The target was the CHU large protein from Geofilum rubicundum, possibly a single domain of it.

Target sequence: MGCEDTYTLNEVLKVEQGGEVVFPNAFTPNPEGPSGGRYEYGSPRNTVFYPSTQKGVVEYQLQIFTRWGEIIFESDDVEIGWDGYHNNTLAPQGVYIWRVRYKTADGQVRIKAGDVTLIR

Starting nanobody, numbered sequentially along the chain: QVQLVESGGGSVQAGGSLRLSCAASGKTDSIFTMGWFRQAPGKEREGVAALDTIFGGTYYADSVKGRFTVSLDNAKNTVYLQMNSLKPEDTALYYCAASERFLRRRSFSPSYYYWGQGTQVTVSA

Predicted complex (target, then binder):
Amino acid sequence: MGCEDTYTLNEVLKVEQGGEVVFPNAFTPNPEGPSGGRYEYGSPRNTVFYPSTQKGVVEYQLQIFTRWGEIIFESDDVEIGWDGYHNNTLAPQGVYIWRVRYKTADGQVRIKAGDVTLIR
Amino acid sequence: QVQLVESGGGSVQAGGSLRLSCAASGKTDSIFTMGWFRQAPGKEREGVAALDTIFGGTYYADSVKGRFTVSLDNAKNTVYLQMNSLKPEDTALYYCAASERFLRRRSFSPSYYYWGQGTQVTVSA
Repeated sequence: MGCEDTYTLNEVLKVEQGGEVVFPNAFTPNPEGPSGGRYEYGSPRNTVFYPSTQKGVVEYQLQIFTRWGEIIFESDDVEIGWDGYHNNTLAPQGVYIWRVRYKTADGQVRIKAGDVTLIR
Repeated sequence: QVQLVESGGGSVQAGGSLRLSCAASGKTDSIFTMGWFRQAPGKEREGVAALDTIFGGTYYADSVKGRFTVSLDNAKNTVYLQMNSLKPEDTALYYCAASERFLRRRSFSPSYYYWGQGTQVTVSA
């Protein structure tokens, strides 16, 4: 006899429908080198540029550009952000452009874009 | 919801030039990538050039680098492919494609959801 927990799809989708992707406007990379961009236990939260809210996301595409339009970072994983390094070198202090496309469990697609300041 | 219409194909001798156009209509404000693909008889469809509609980044197949240029006229929602120094190997049916996803670095990805009917390019020796 097998007992199993079952979730109705509608209830799961409703819980995740409020998903939102929100980004900080500044961050200070770890000067000791690249981290790969995943939040690591014990690391200060502001050393990686990634969303502060990441529940309810089922598709995700983040890109970060220099002011000249060069892509310097991209990720399809909401848990992996930009650690501030490009070609293993800490990027210059300044303003960078980000844009994100994401889909929530309700099927809605959202596009956001903004600036982020890398502070050394 | 988005329609793509290609034009500008034709016949040309090797070394010549052609300019393809792809006019986009419909709900184009959600299109972040446009690209050109081609298919020669007996071969699989391959990417030729792709363009980020917002920031203007481009990507080209190695076989066309330096000879082909993709560009966008935002006012007309029209993407162009300028083809110079054409070779018989460029003979193919050329397709315009569009995607609601962002163009990745060094890639013809993402998957393209909208396709035009194709325009024939024939390059004679």

Every structure and binding effect described here was computed, not measured.

The first step put glutamate in place of both Asp52 and Arg101 of the binder, which according to the structural model decreased binding. Glu52 kept the salt bridge to target Arg99. Glu101 still lay against the target's own Arg101, relieving a clash of positive charges but giving up a salt bridge to target Glu59. Binder Phe55 also left target Phe65, and these losses may have outweighed new contacts made by binder Phe32 and Glu100. The starting design remained the baseline.

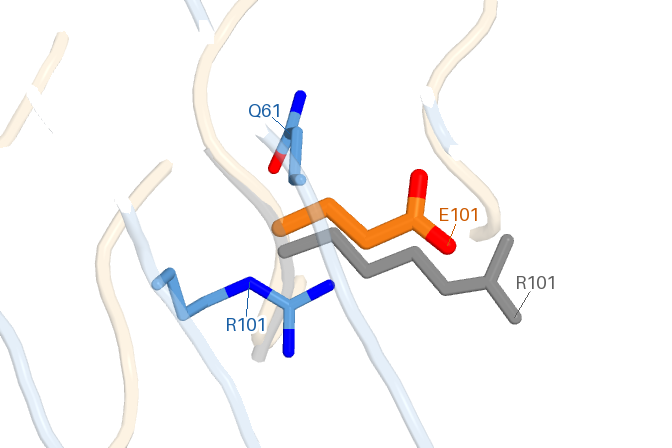
Glutamate (orange) in place of binder Arg101 (gray, overlaid on the new pose), with target Gln61 and Arg101 in blue. Throughout, dashed lines are the polar contacts of just the one model drawn; only those that persist from model to model count as bonds in the text.

For arginine in place of binder Phe32, the call was that predicted binding fell sharply. This CDR1 phenylalanine had rested on target Ile111, and the variant could not be placed on the target with confidence. A charged side chain probably suited that hydrophobic spot poorly.

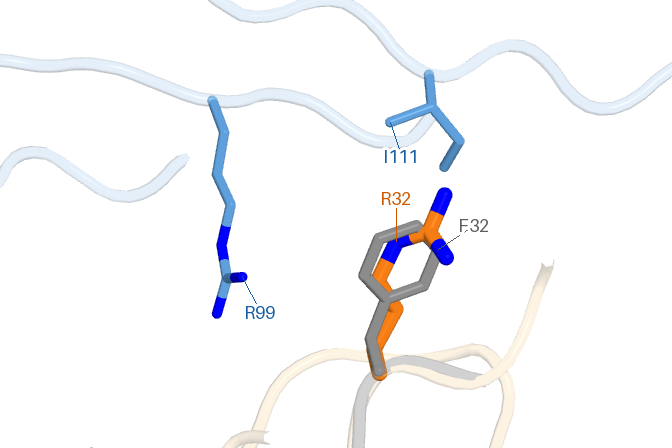
Arginine in place of Phe32, overlaid on the earlier pose, with target Arg99 and Ile111.

The variant with tryptophan in place of binder Phe32 and aspartate in place of Phe102 had far lower predicted affinity than the baseline. No reliable complex emerged. In CDR3, Phe102 had nestled among target Gln61, Gln63, Arg99, Val100, Arg101 and Ile111. A small acid could hardly cover that stretch of strands, making it the likelier cause, although the changes were not separated.

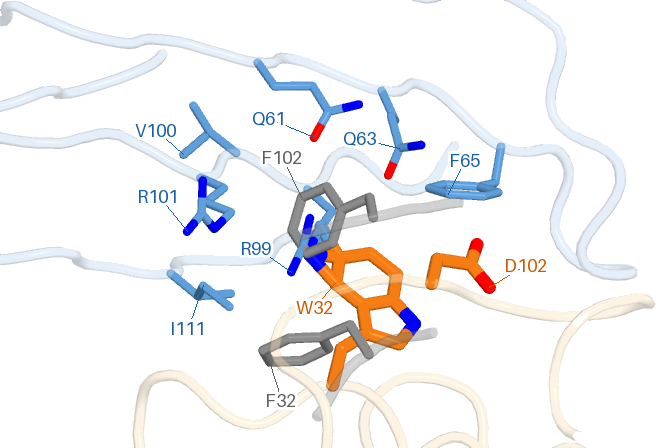
Aspartate in place of Phe102 and tryptophan in place of Phe32, with target Gln61, Gln63, Arg99 and Ile111.

With tryptophan in place of binder Arg101, predicted affinity went up. The arginine had paired with target Glu59 but sat close to the like charge of target Arg101. Tryptophan lay against both and against target Gln61, while binder Glu100 gained a salt bridge to target Arg101. A broad, neutral ring apparently removed the repulsion while covering more surface. This design became the baseline.

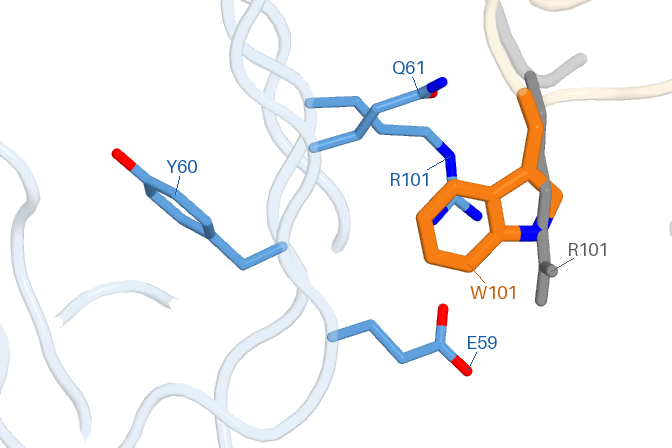
Tryptophan in place of binder Arg101, with target Glu59, Tyr60, Gln61 and Arg101.

From what the model said, isoleucine in place of binder Glu100 and leucine in place of Arg105 likely diminished binding. Both positions kept their backbone hydrogen bonds, to target Arg101 and Glu74 respectively. However, Ile100 traded the salt bridge with target Arg101 for packing, and Leu105 lacked the arginine's hydrogen bond to the backbone of target Ile71. Binder Phe102 also slipped off target Ile111. Either polar loss could have mattered.

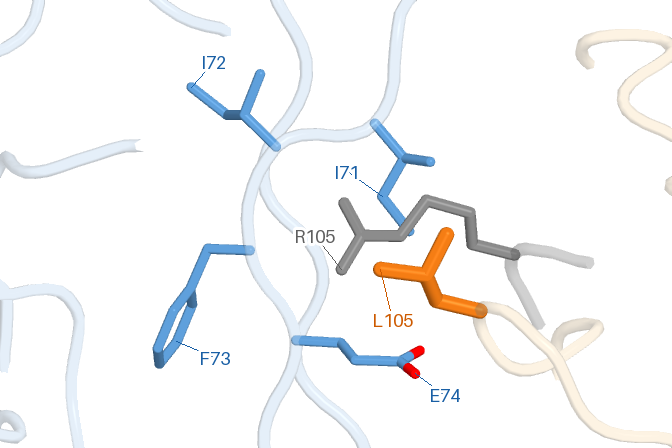
Leucine in place of Arg105, with target Ile71, Ile72, Phe73 and Glu74.

Tryptophan in place of binder Ile54, together with aspartate in place of Glu100, increased binding according to the model. The CDR2 isoleucine had only grazed target Arg99, whereas tryptophan spread over target Arg99, Ile111 and Ala113. Asp100 preserved the backbone hydrogen bond and salt bridge to target Arg101, and binder Arg105 settled against target Ile71. The added packing was a plausible explanation, though neither change was tested alone. Both were carried forward.

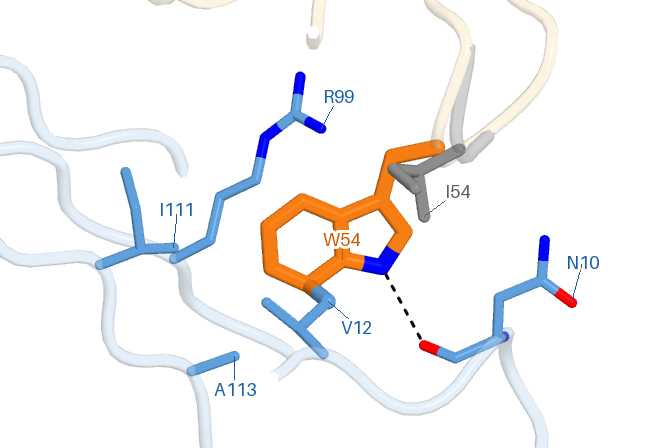
Tryptophan in place of Ile54, with the old binder overlaid on the new pose, near target Arg99, Ile111 and Ala113.

For phenylalanine in place of binder Asp52 and lysine in place of Arg104, the prediction was a steep drop in binding. The original residues had formed salt bridges with target Arg99 and Asp76 respectively. Phenylalanine had no charge to offer, and the shorter lysine may have paired less well, but the modelled complex was too uncertain to tell.

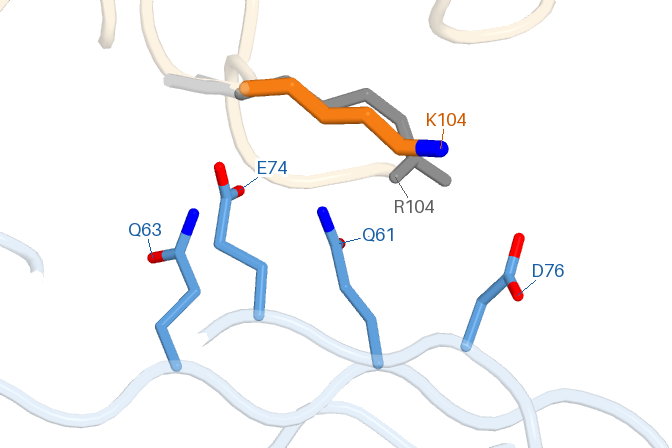
Lysine in place of Arg104, with target Gln61, Gln63, Glu74 and Asp76.

A variant carrying tyrosine in place of binder Trp54 and tryptophan in place of Asp100 had much lower computed affinity than the baseline. Tyr54 only brushed target Arg99 and no longer reached Ile111 or Ala113. Trp100 kept the backbone hydrogen bond and leaned on target Arg101, but could not form the salt bridge. Binder Phe102 lost touch with target Ile111 too. Reduced packing and the missing charge pair may both have contributed.

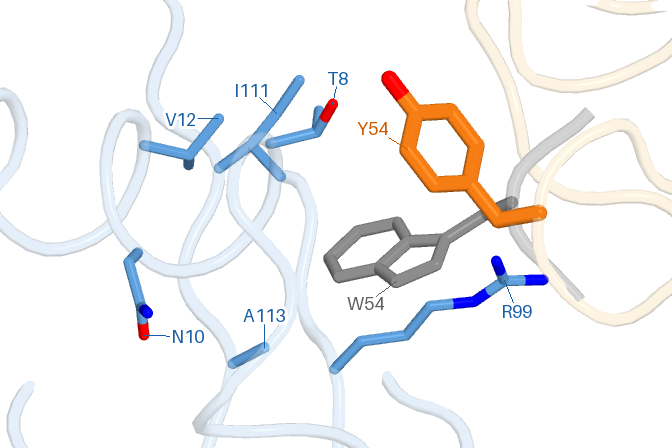
Tyrosine in place of Trp54, with target Arg99, Ile111 and Ala113.

With glutamate in place of binder Asp100 and isoleucine in place of Leu103, expected affinity went down. Their backbone hydrogen bonds to target Arg101 and Gln63 survived, but in this structure Glu100 made no salt bridge to target Arg101. That loss may have counted, or isoleucine's branching near the backbone may have fitted the loop less well.

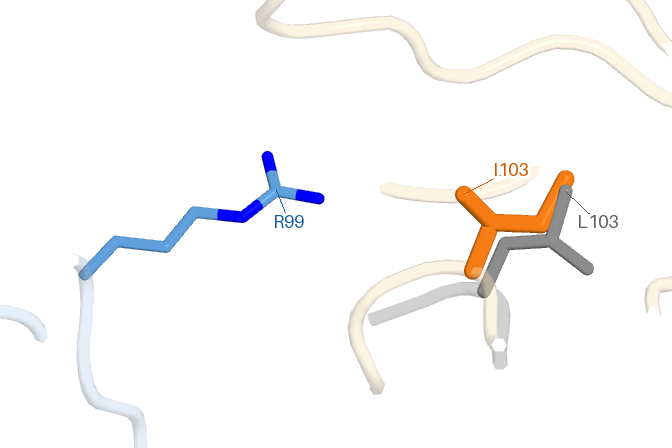
Isoleucine in place of Leu103, with target Arg99.

The model suggested that glutamate in place of binder Trp101 and tyrosine in place of Arg106 likely weakened binding. Glu101 still touched target Arg101 but gave up the ring's contacts with target Glu59 and Gln61. Arg106 had only skimmed target Glu74, and tyrosine found no lasting partner. Replacing the ring with an acid near target Glu59 seemed the more probable cost.

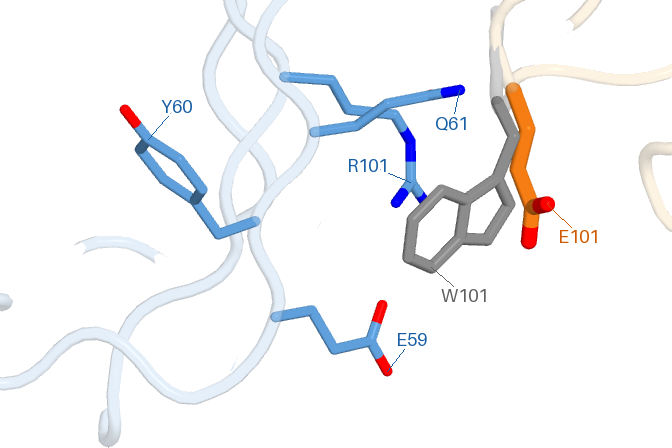
Glutamate in place of Trp101, with target Glu59, Tyr60, Gln61 and Arg101.

According to the structural model, tryptophan in place of binder Phe55 and valine in place of Leu103 decreased binding. Trp55 stayed on target Phe65 and Arg99 and also reached Ile97, while Val103 kept the backbone hydrogen bond to target Gln63. The contacts did not explain the decline, although this step again put a beta-branched residue at position 103.

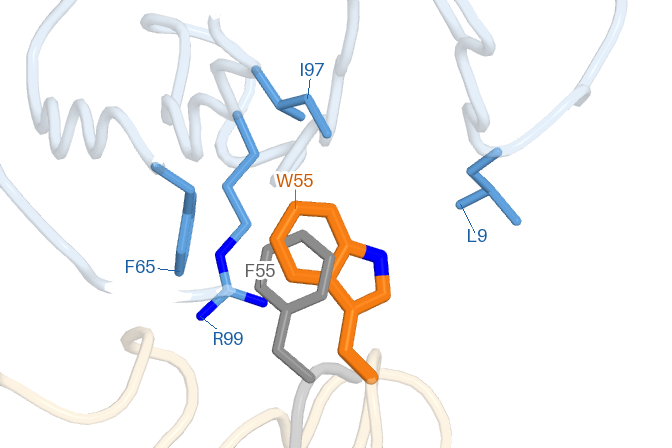
Tryptophan in place of Phe55, with target Leu9, Phe65, Ile97 and Arg99.

The call for leucine in place of binder Phe32 was that predicted binding stayed about flat. Leucine held on to target Ile111 and added a contact with target Arg101, while binder Phe102 lost its contact with Ile111. Position 32 thus seemed to accept a hydrophobic side chain without a ring. The baseline kept phenylalanine.

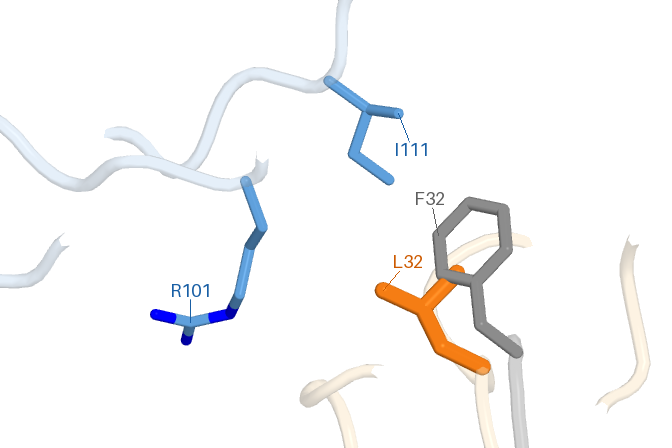
Leucine in place of Phe32, with target Arg101 and Ile111.

The variant with tryptophan in place of binder Phe32 and aspartate in place of Ser109 had higher predicted affinity than the baseline. Trp32 rested on target Ile111 as phenylalanine had, and CDR3 position 109 made no stable target contact before or after, so the contacts left the gain unexplained. Tryptophan's acceptance here did point to Asp102 as the problem in its earlier pairing. Trp32 and Asp109 both entered the baseline.

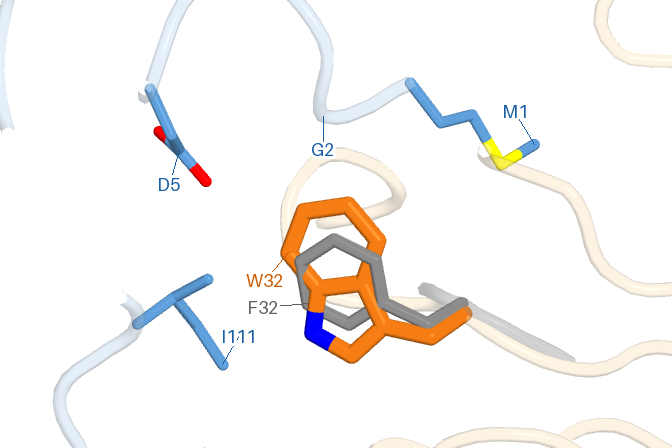
Tryptophan in place of Phe32, with target Met1, Gly2, Asp5 and Ile111.

With leucine in place of binder Phe102 and glycine in place of Arg104, modelled affinity fell a long way. Leu102 retained the backbone hydrogen bond to target Gln61 but fell short of target Val100 and Ile111. Gly104 lost the salt bridge to target Asp76 and scarcely met target Gln63 and Glu74. The binder shifted on the target, suggesting that one or both original side chains had anchored CDR3.

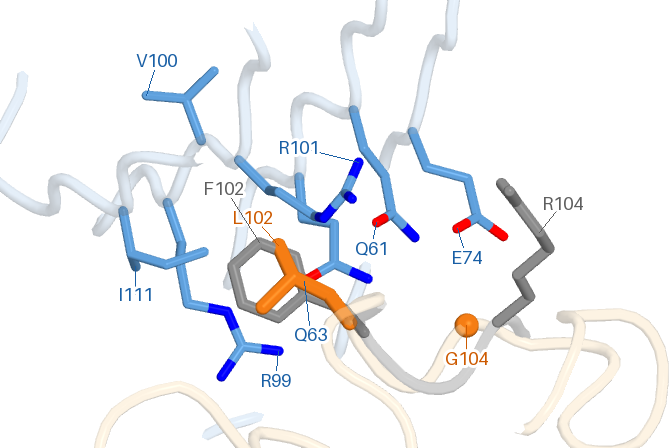
Leucine in place of Phe102 and glycine in place of Arg104, with target Gln61, Gln63, Glu74, Val100 and Ile111.

From what the model said, leucine in place of binder Ile31 and glutamate in place of Asp100 likely had little effect on binding. Position 31 in CDR1 had no steady partner either way, and Glu100 made both the backbone hydrogen bond and the salt bridge to target Arg101. Either acid apparently could serve, which cast more suspicion on the earlier isoleucine at 103. Neither change was kept.

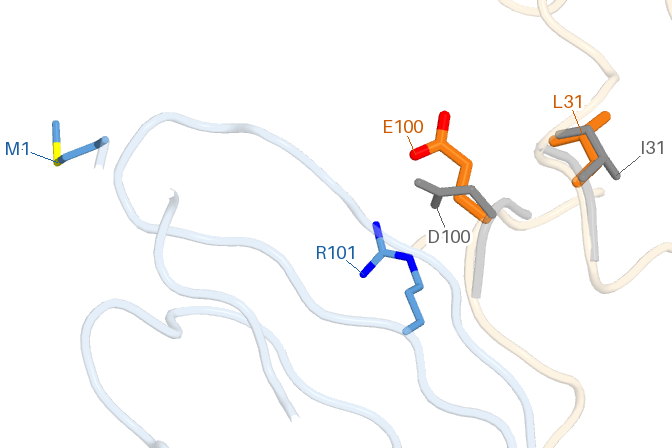
Glutamate in place of Asp100 and leucine in place of Ile31, with target Met1 and Arg101.

Leucine in place of binder Phe55 and methionine in place of Phe102 greatly decreased binding in the model. Leu55 touched target Phe65 but no longer Arg99. Met102 kept the backbone hydrogen bond to target Gln61 but lost target Arg101 and Ile111. Hydrophobicity alone seemed insufficient, perhaps because flat rings lay better along the target's arginines.

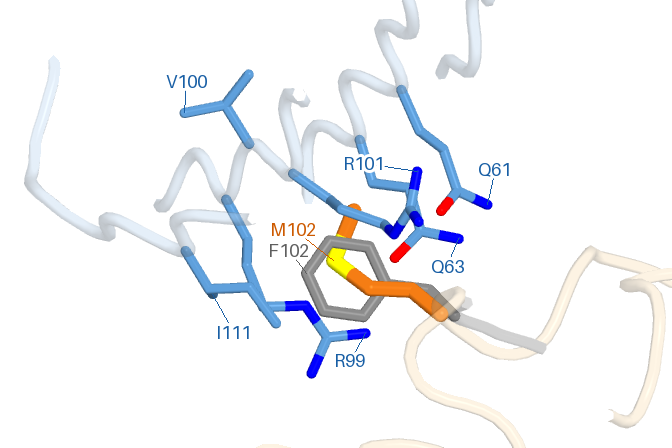
Methionine in place of Phe102, with target Gln61, Arg99, Arg101 and Ile111.

For glutamate in place of binder Asp52 and serine in place of Arg104, the call was a large fall in predicted binding. Glu52 still paired with target Arg99, but Ser104 offered a hydrogen bond to target Glu74 instead of the salt bridge to Asp76. The binder moved, and its Trp54 came away from target Arg99, Ile111 and Ala113. As with glycine, the shift suggested that Arg104 had helped fix the binder's orientation.

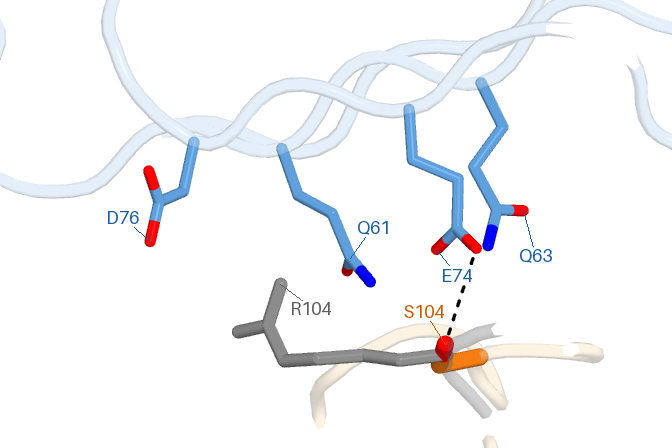
Serine in place of Arg104, with target Gln61, Gln63, Glu74 and Asp76.

The best design carried tryptophan in place of Phe32, Ile54 and Arg101, and aspartate in place of Glu100 and Ser109. It was predicted to bind far better than the starting nanobody, with a confidently modelled interface.

Final sequence: QVQLVESGGGSVQAGGSLRLSCAASGKTDSIWTMGWFRQAPGKEREGVAALDTWFGGTYYADSVKGRFTVSLDNAKNTVYLQMNSLKPEDTALYYCAASDWFLRRRSFDPSYYYWGQGTQVTVSA

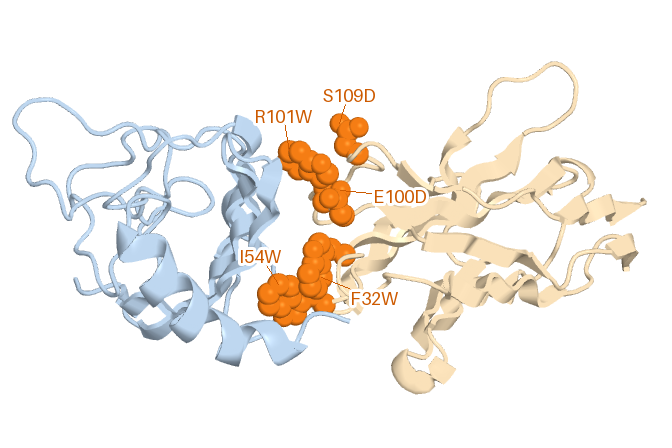
The final complex, with the target in pale blue, the binder in pale orange and the side chains that differ from the start as orange spheres.

Overall, the predictions favored broad aromatic side chains over the target's strands, flanked by salt bridges. Binder Trp101 covered target Glu59, Gln61 and Arg101, and gave the only gain traced to a single change. Binder Trp54, Phe55 and Phe102 gathered around target Arg99, while position 32 suited a hydrophobic residue against target Ile111. The favored charges were acids at binder positions 52 and 100, facing target Arg99 and Arg101, and arginine at 104, facing target Asp76. Backbone hydrogen bonds from binder residues 100, 102, 103 and 105 held CDR3 along the strands.

The predictions disfavored arginine at binder position 32 and either charge at 101. On the less certain evidence of paired changes, they also argued against smaller side chains at 54, losing the rings at 55 and 102, removing the acids at 52 and 100, beta-branching at 103, and replacing Arg104 or Arg105.